The nanobody in this study covers a patch of strands and loops on 2-keto-4-pentenoate hydratase from Oxalobacteraceae, where charged side chains lie beside a nonpolar stretch. All structures and binding effects described here come from structure prediction, not from laboratory experiments.

Target sequence: MTASTSPQQELAALLSKAYGDRIALECIPAELEPGSSEQAYQVQSAMLAYRQARIGGWKVGARSADGPVQGAPLPAERIYSATSVIERGDYPVLGIELEIMFCFDRDIEPGDAPLTPAQVLRNVGAMAASIEIVSSRIGGWPEVPKLLQLADLQNHGALIGGEFIGYDAGFPFTNPVAHLTLGGRDIFNGNGSNPAGDPRRLLTWLVQHCSAQGIAIPRGTVITTGSYTGMHFPDEPGLVIGQIAGLPPIHFELA

Starting nanobody: EVKLVESGGGLVQPGGSLRLSCAASGSITFILDMGWYRQTPGKQRDLVADIGNGGGIDYGDSVKGRFTISRDNTKNTVYLQMNSLKPEDTAVYYCYGLYSPLSQYWGQGTQVTVSS

Predicted complex (target, then binder):
């Protein structure tokens, strides 16, 4: 690392090493904290570049139905199929969230004219249940500045993808019935609620975000769109099973 | 296990037509994207055409206007109608299927030869 690198490049290098080493950094020098969302997104891009990682997916979310949207790229190496084993010791913090993921069946290239929400949805070819493993490369989480969390791939640890079905525009995206268990014990059982409201609105934001950054979204890239069940922190190993009614169930072993 | 089986290749004169088909079989219930790539010796596979589950289509530049792809989602079968064939269309044509993230399937290939 040269002495002339930008703060965003320096932060990306620190977070990239912590990501690979599976650790949380004790502190981040204040001069490296992003001052804007734009700077945080630059850190995300630099992190993937330092790791020479292919983008396999995206996470997107919002804190309210009409609020601002945020996202982060997901390295392909941390996207797993159902039936995988996830080691709790690999993550400084480990939360789980049950979500819906989508993928496009056409490549979305940067620089195209802005797409309407309906046009974006016409490119959606598939949907599935997914489970996000939430983690952090920064010690003291959740008491970490929001722009640092955004730079830290918005706390991405891993994504477990379920079996796809064809996109169903009639699916009850706002409040599907959801069930999440660990070792047979209910963690969540009831009507799910996504803070973004209908999470499909997040797909339009992602297309615009990637276009502005010059990033293509190849078909088959998975896009996970926020929890229906809140975030849960397992304190024991066991089989995790998630089901959103109308989608195939998803499971993995938490060791 | 998913298998893709191509049919319809062969020898045809310049200006002629062929119709390729490819059926997917096995334990699959859904395929996101299906299509055709072609390869000449010593080169990488090039996109000919593909079609998504939702009906979106892409064509390679050299075949646009001459080839038509279609798909029957209920049979997991994709078709390629090739018209106005030229000698440069000679290649092995591979059926391609994308099921889920990181899951790609290829057929064994069928030879198309355009020669007088």
């Amino acid at each position: 690392m040269t002495a002339s690198t930008s703060p965003q490049q320096e932060l990306a290098a620190l977070l990239s090493k912590a990501y690979g080493d599976r650790i949380a950094l004790e502190c981040i020098p204040a001069e490296l904290e992003p001052g804007s969302s734009e700077q945080a997104y630059q850190v995300q891009s630099a992190m993937l570049a330092y790791r020479q990682a292919r983008i396999g997916g995206w996470k997107v979310g919002a804190r309210s139905a009409d609020g601002p949207v945020q996202g982060a790229p997901l390295p392909a190496e941390r996207i797993y199929s159902a039936t995988s084993v996830i080691e709790r010791g690999d993550y400084p913090v480990l939360g789980i969230e049950l979500e819906i993921m989508f993928c496009f069946d056409r490549d979305i290239e940067p620089g195209d004219a802005p797409l309407t929400p309906a046009q974006v949805l016409r490119n959606v070819g598939a949907m599935a249940a997914s489970i996000e493993i939430v983690s952090s490369r920064i010690g003291g989480w959740p008491e970490v500045p929001k722009l640092l969390q955004l730079a830290d791939l918005q706390n991405h640890g891993a994504l477990i993808g379920g079996e796809f079905i064809g996109y169903d525009a009639g699916f009850p995206f706002t409040n599907p019935v959801a069930h999440l268990t660990l070792g047979g014990r209910d963690i969540f059982n009831g009507n799910g609620s996504n803070p973004a409201g209908d999470p499909r609105r997040l797909l339009t934001w992602l297309v615009q975000h990637c276009s502005a950054q010059g990033i293509a979204i190849p078909r088959g890239t998975v896009i996970t769109t926020g929890s229906y069940t809140g975030m849960h922190f397992p304190d024991e190993p066991g089989l995790v099973i998630g089901q959103i009614a109308g989608l195939p169930p998803i499971h993995f072993e938490l060791a | 296990e998913v298998k893709l089986v191509e049919s319809g290749g062969g020898l045809v004169q310049p200006g002629g037509s062929l119709r390729l088909s490819c059926a997917a079989s096995g334990s699959i219930t859904f395929i996101l994207d299906m299509g055709w790539y072609r390869q000449t010796p010593g080169k990488q596979r090039d996109l000919v055409a593909d079609i998504g589950n939702g009906g979106g289509i892409d064509y390679g530049d050299s075949v646009k206007g001459r080839f038509t792809i279609s798909r029957d989602n209920t049979k997991n079968t994709v078709y390629l109608q090739m018209n106005s064939l030229k000698p440069e269309d000679t290649a092995v044509y591979y059926c391609y299927g994308l099921y889920s993230p990181l899951s790609q399937y290829w057929g064994q290939g069928t030879q198309v030869t355009v020669s007088s």

Numbering runs sequentially along each chain, without an antibody scheme. At the outset, the binder's Asp33, Asp50 and Asp58 form salt bridges with target Arg106 and Arg219. Its CDR2 loop hydrogen-bonds to target Asp105 and Arg106, while its Phe30 lies against target Ala126, Phe164, Ile165 and Gly166. Every substitution is made in the binder, and each design is built on and compared with the best so far, the incumbent.

Problem: What does Gly52Asp/Leu98Asn, spanning CDR2 and CDR3, do?

Solution: It is predicted to weaken binding, and the complex cannot be modelled with confidence. Gly52 skims target Asp105 and Arg106, and Leu98 rests against target Arg219. Crowding at the first site or lost nonpolar contact at the second could be responsible.

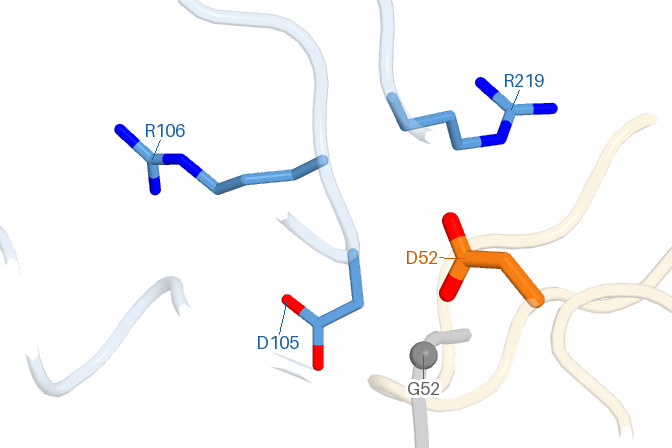
Gly52Asp near Asp105, Arg106 and Arg219, with the old side chain gray, the new one orange and target residues blue. The close-ups each come from a single predicted structure, whose polar contacts are dashed; a bond that most other predictions lack is treated as absent in the text.

Problem: How does Asn53Asp in CDR2 fare?

Solution: Computed binding goes down, with no reliable placement for the binder. Asn53 makes a backbone hydrogen bond with target Asp105, so a negative charge here may be repelled by that neighbor.

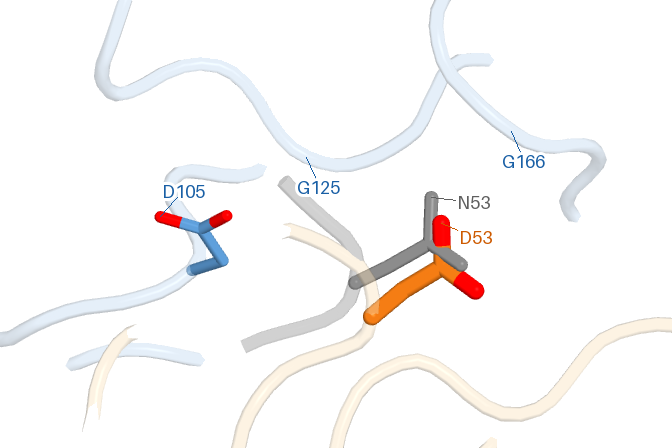
Asn53Asp with target Asp105, Gly125 and Gly166.

Problem: What about Asp33Tyr/Asn53Leu, in CDR1 and CDR2?

Solution: This is a poorer predicted binder, and its position is uncertain. Tyrosine cannot replace Asp33's salt bridges to target Arg106 and Arg219, a plausible cause, though the leucine may also contribute.

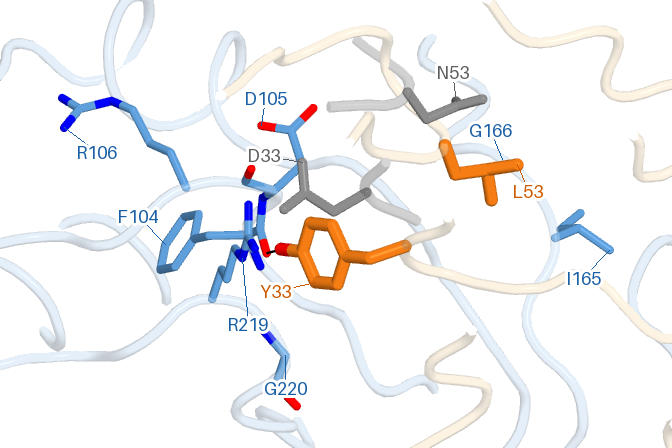
Asp33Tyr/Asn53Leu near target Asp105, Arg106, Gly166 and Arg219.

Problem: What follows from Phe30Asn in CDR1?

Solution: Predicted affinity decreases, and no dependable binding mode emerges. A small polar amide probably cannot cover the surface around target Ala126, Phe164 and Ile165 as the aromatic ring does.

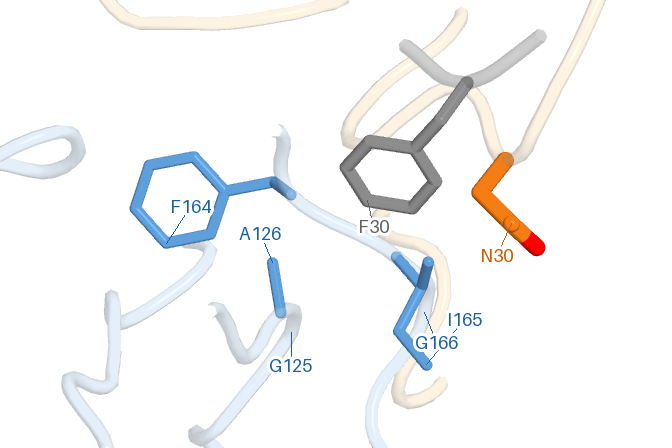
Phe30Asn beside target Ala126, Phe164, Ile165 and Gly166.

Problem: How does Ser100Pro in CDR3 compare?

Solution: It is predicted to strengthen binding greatly and becomes the incumbent. Serine only grazes target Phe164, whereas proline nestles against Cys103, Phe164 and Gly220. Its nonpolar ring likely suits this surface and may stiffen the loop. The binder's Pro101 loses its packing with target Phe164 and Val222, while its Asn53 gains a hydrogen bond to the target's Gly125 backbone.

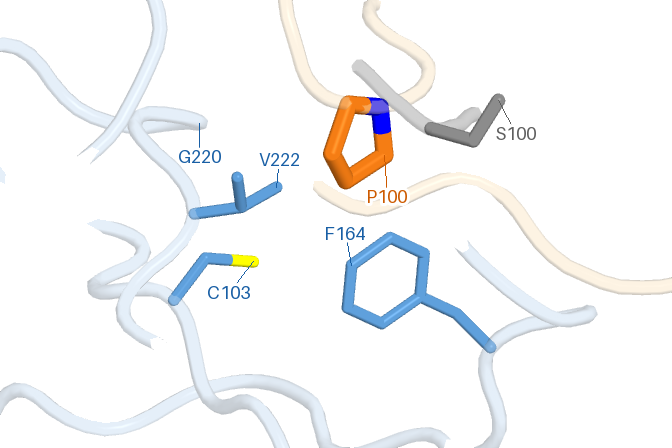
Ser100Pro among target Cys103, Phe164, Gly220 and Val222.

Problem: What does Leu102Ile, further along CDR3, bring?

Solution: Computed binding goes up, and the substitution is kept. Both isomers lean on target Arg54, so the contacts do not explain the gain.

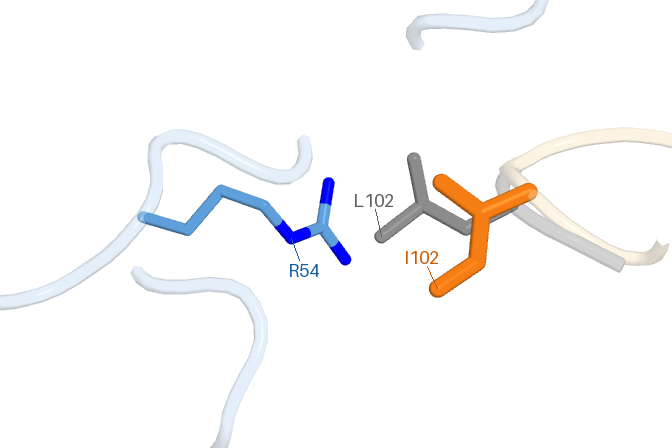
Leu102Ile next to target Arg54.

Problem: What is the effect of Asn53Tyr/Ile57Thr in CDR2?

Solution: Predicted affinity increases, making this the incumbent. Tyr53 retains the backbone hydrogen bond with target Asp105 and gives up the bond to Gly125, but now lies against Gly166. A flat ring can approach glycine closely, which may help. Position 57 only brushes target Arg106 either way, and binder Leu32 loses touch with target Cys103. Neither substitution is tested alone, so the credit belongs to the pair.

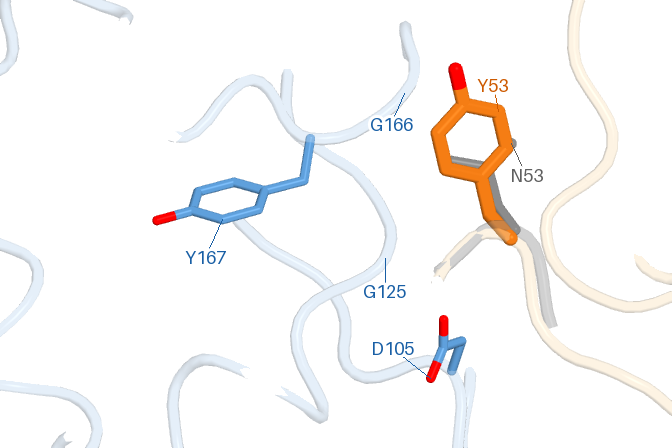
Asn53Tyr with target Asp105, Gly125, Gly166 and Tyr167.

Problem: What happens with Pro101Val in CDR3?

Solution: Computed binding goes down sharply. Proline makes only glancing contact with target Arg219, Gly220 and Val222, while valine settles against the target's Gly56, and binder Leu32 regains target Cys103. Added contact accompanying such a drop suggests that proline matters for the loop's shape.

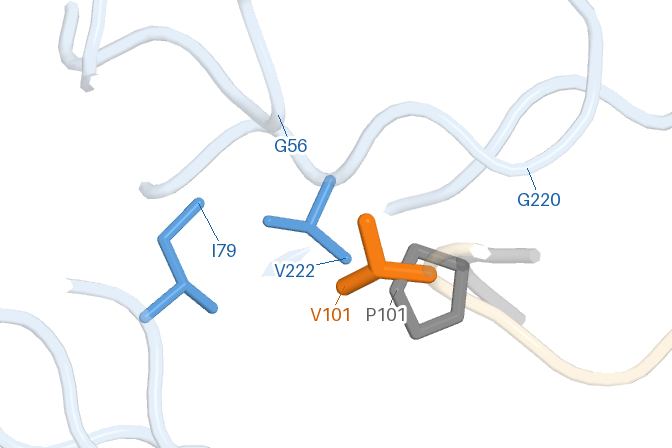
Pro101Val near target Gly56, Ile79, Gly220 and Val222.

Problem: Does Tyr96Ile, at the base of CDR3, make a difference?

Solution: Predicted affinity is essentially unchanged, and the incumbent stays. Neither side chain keeps a consistent contact with the target.

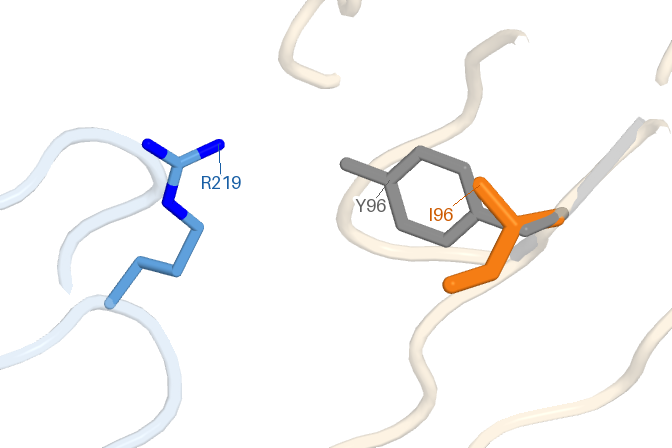
Tyr96Ile shown with target Arg219.

Problem: How does Gly56Glu/Ile102Gln, in CDR2 and CDR3, perform?

Solution: It is expected to be a weaker binder. Glu56 presses against target Arg106 without forming a salt bridge, and glycine's backbone hydrogen bond to that arginine disappears. Gln102 swaps nonpolar contact with target Arg54 for a hydrogen bond, and binder Pro100 comes away from target Gly220. Either substitution could be at fault.

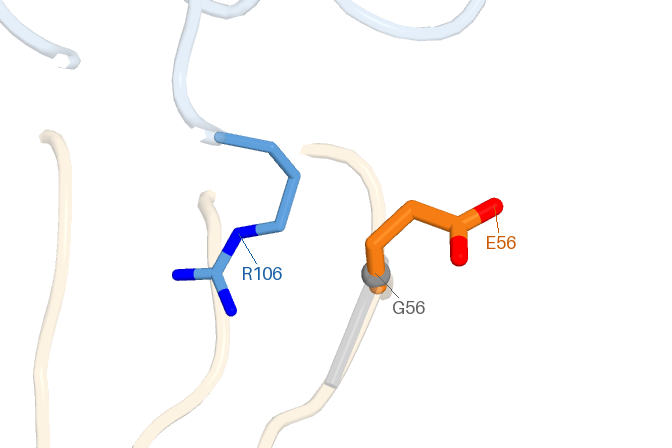
Gly56Glu beside target Arg106.

Problem: What does Gly54Ser/Pro101Val, also in CDR2 and CDR3, yield?

Solution: The pair is predicted to weaken binding. Ser54 keeps the backbone hydrogen bond with target Asp105, adds another to that residue and one to the backbone of target Arg122. Val101 makes only faint contacts. The decline is milder than with Pro101Val alone, so serine may compensate in part, though it is never tried by itself.

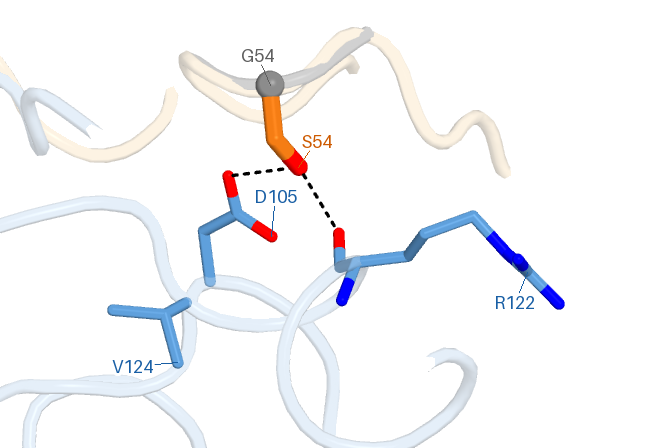
Gly54Ser with target Asp105, Arg122 and Val124.

Problem: And Asp33Ile/Pro101Val, in CDR1 and CDR3?

Solution: This is a much poorer predicted binder. Ile33 sits against target Asp105 and Arg219 but forfeits both salt bridges, and binder Asp58 loses its bridge to target Arg106. Val101 again meets the target's Gly56. Since Pro101Val alone causes a large drop, the cost of Ile33 is unclear.

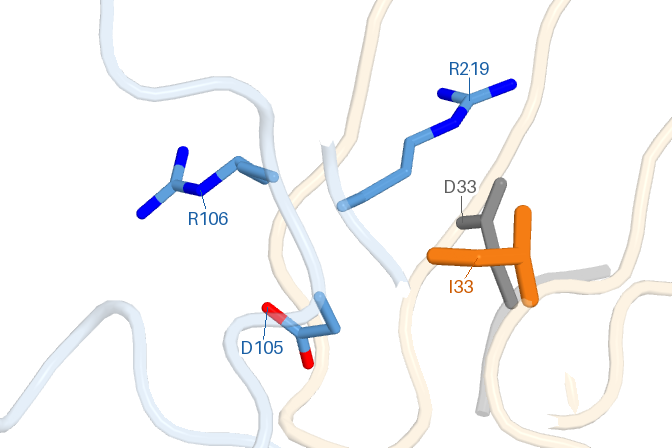
Asp33Ile near target Asp105, Arg106 and Arg219.

Problem: What does Phe30Ser in CDR1 do to the incumbent?

Solution: Predicted affinity decreases steeply, and the model no longer docks the binder convincingly. Like asparagine, serine is small and polar, and presumably leaves the target's nonpolar patch around Phe164 uncovered.

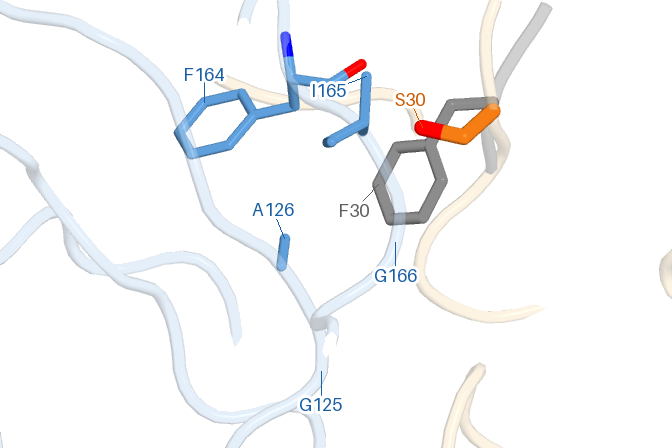
Phe30Ser laid onto the earlier design's pose, with target Ala126, Phe164, Ile165 and Gly166.

Problem: What comes of Tyr96Phe in CDR3?

Solution: Computed binding stays about level, so the incumbent is retained. Removing the hydroxyl changes little at a position that has no lasting contact with the target.

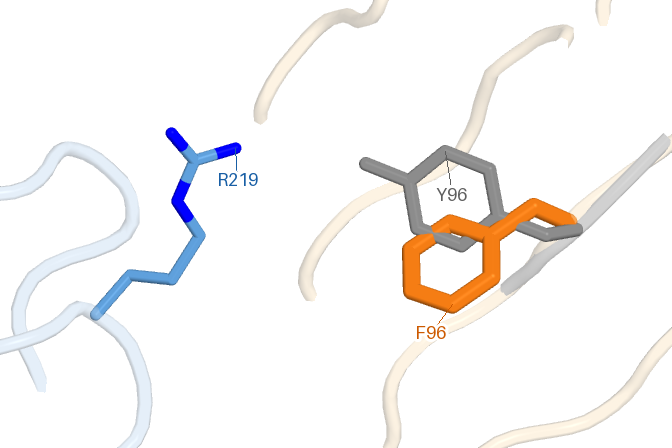
Tyr96Phe shown with target Arg219.

Problem: How does Asp50Tyr in CDR2 turn out?

Solution: It is expected to be a far weaker binder. Tyrosine touches and hydrogen-bonds to target Arg219, but Asp50's two salt bridges are gone. Target Arg106 also loses its bridge to binder Asp33 and its hydrogen bond with binder Gly56, and binder Phe30 slips off target Gly166. Despite some new packing elsewhere, a bulky neutral ring seems to disrupt the whole charged network.

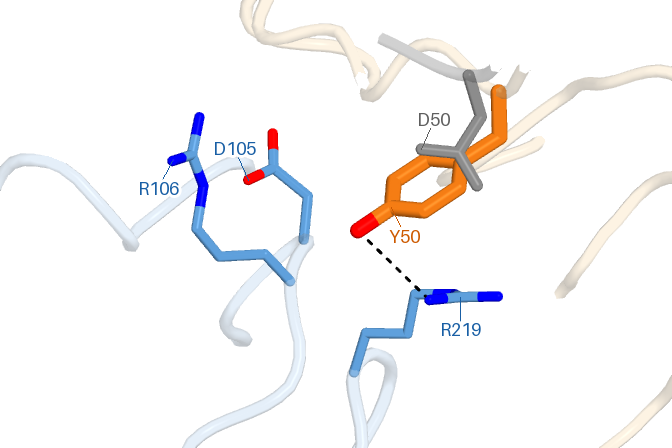
Asp50Tyr with target Asp105, Arg106 and Arg219.

Problem: What about Asp58Tyr, later in the same loop?

Solution: Computed binding goes down. Salt bridges to target Arg106 and Arg219 give way to a marginal contact with Arg106, and binder Asp33 ends up close to the like-charged target Asp105. Both changes probably worsen the charge match.

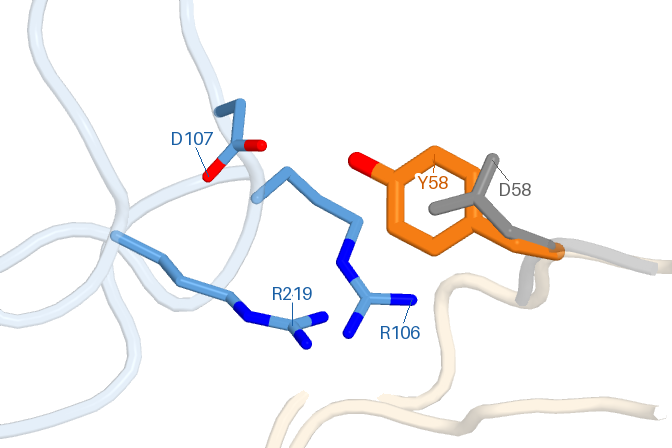
Asp58Tyr near target Arg106, Asp107 and Arg219.

Problem: What results from Thr29Gly/Gly52Arg, in CDR1 and CDR2?

Solution: Predicted affinity decreases substantially. Position 29 has no stable target contact before or after. Arg52 pushes against target Asp105 and Arg106, placing a positive charge beside the latter, and binder Tyr53, Gly54 and Gly56 all lose their backbone hydrogen bonds. That points to the arginine, although the two substitutions are not separated.

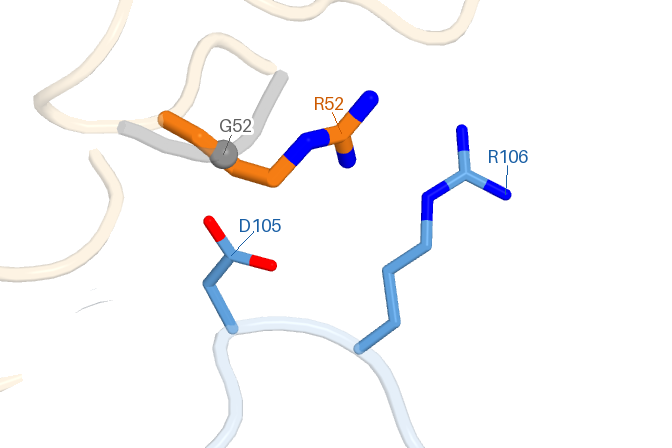
Gly52Arg against target Asp105 and Arg106.

The best design overall carries Asn53Tyr/Ile57Thr/Ser100Pro/Leu102Ile. It is expected to be a much stronger binder than the starting nanobody, and its interface is modelled with confidence.

Final sequence: EVKLVESGGGLVQPGGSLRLSCAASGSITFILDMGWYRQTPGKQRDLVADIGYGGGTDYGDSVKGRFTISRDNTKNTVYLQMNSLKPEDTAVYYCYGLYPPISQYWGQGTQVTVSS

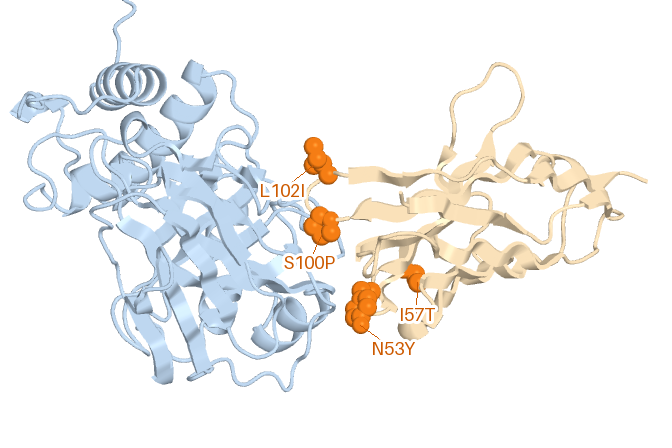
The final complex, with the target pale blue, the binder pale orange and side chains that differ from the start as orange spheres.

For this target, the predictions favor acidic side chains at binder positions 33, 50 and 58, facing target Arg106 and Arg219. The evidence is clearest at 50 and 58, where tyrosine is tested alone. They also favor keeping glycine at binder positions 52 and 56, which appears to preserve CDR2's backbone hydrogen bonds with target Asp105 and Arg106.

Around target Phe164, the preference is for nonpolar rings: the binder's Phe30 and Pro100, joined by its Tyr99, which also hydrogen-bonds to the Phe164 backbone. Binder Pro101 is worth keeping despite its light contact, as are Ile102 against target Arg54 and the Tyr53/Thr57 pair. Binder position 96 tolerates both replacements tried.

The predictions argue against small polar residues at binder position 30, a negative charge at 53, valine at 101 and probably any large side chain at 52. Extra contacts are a poor trade when they cost the salt bridges or the backbone hydrogen bonds of CDR2.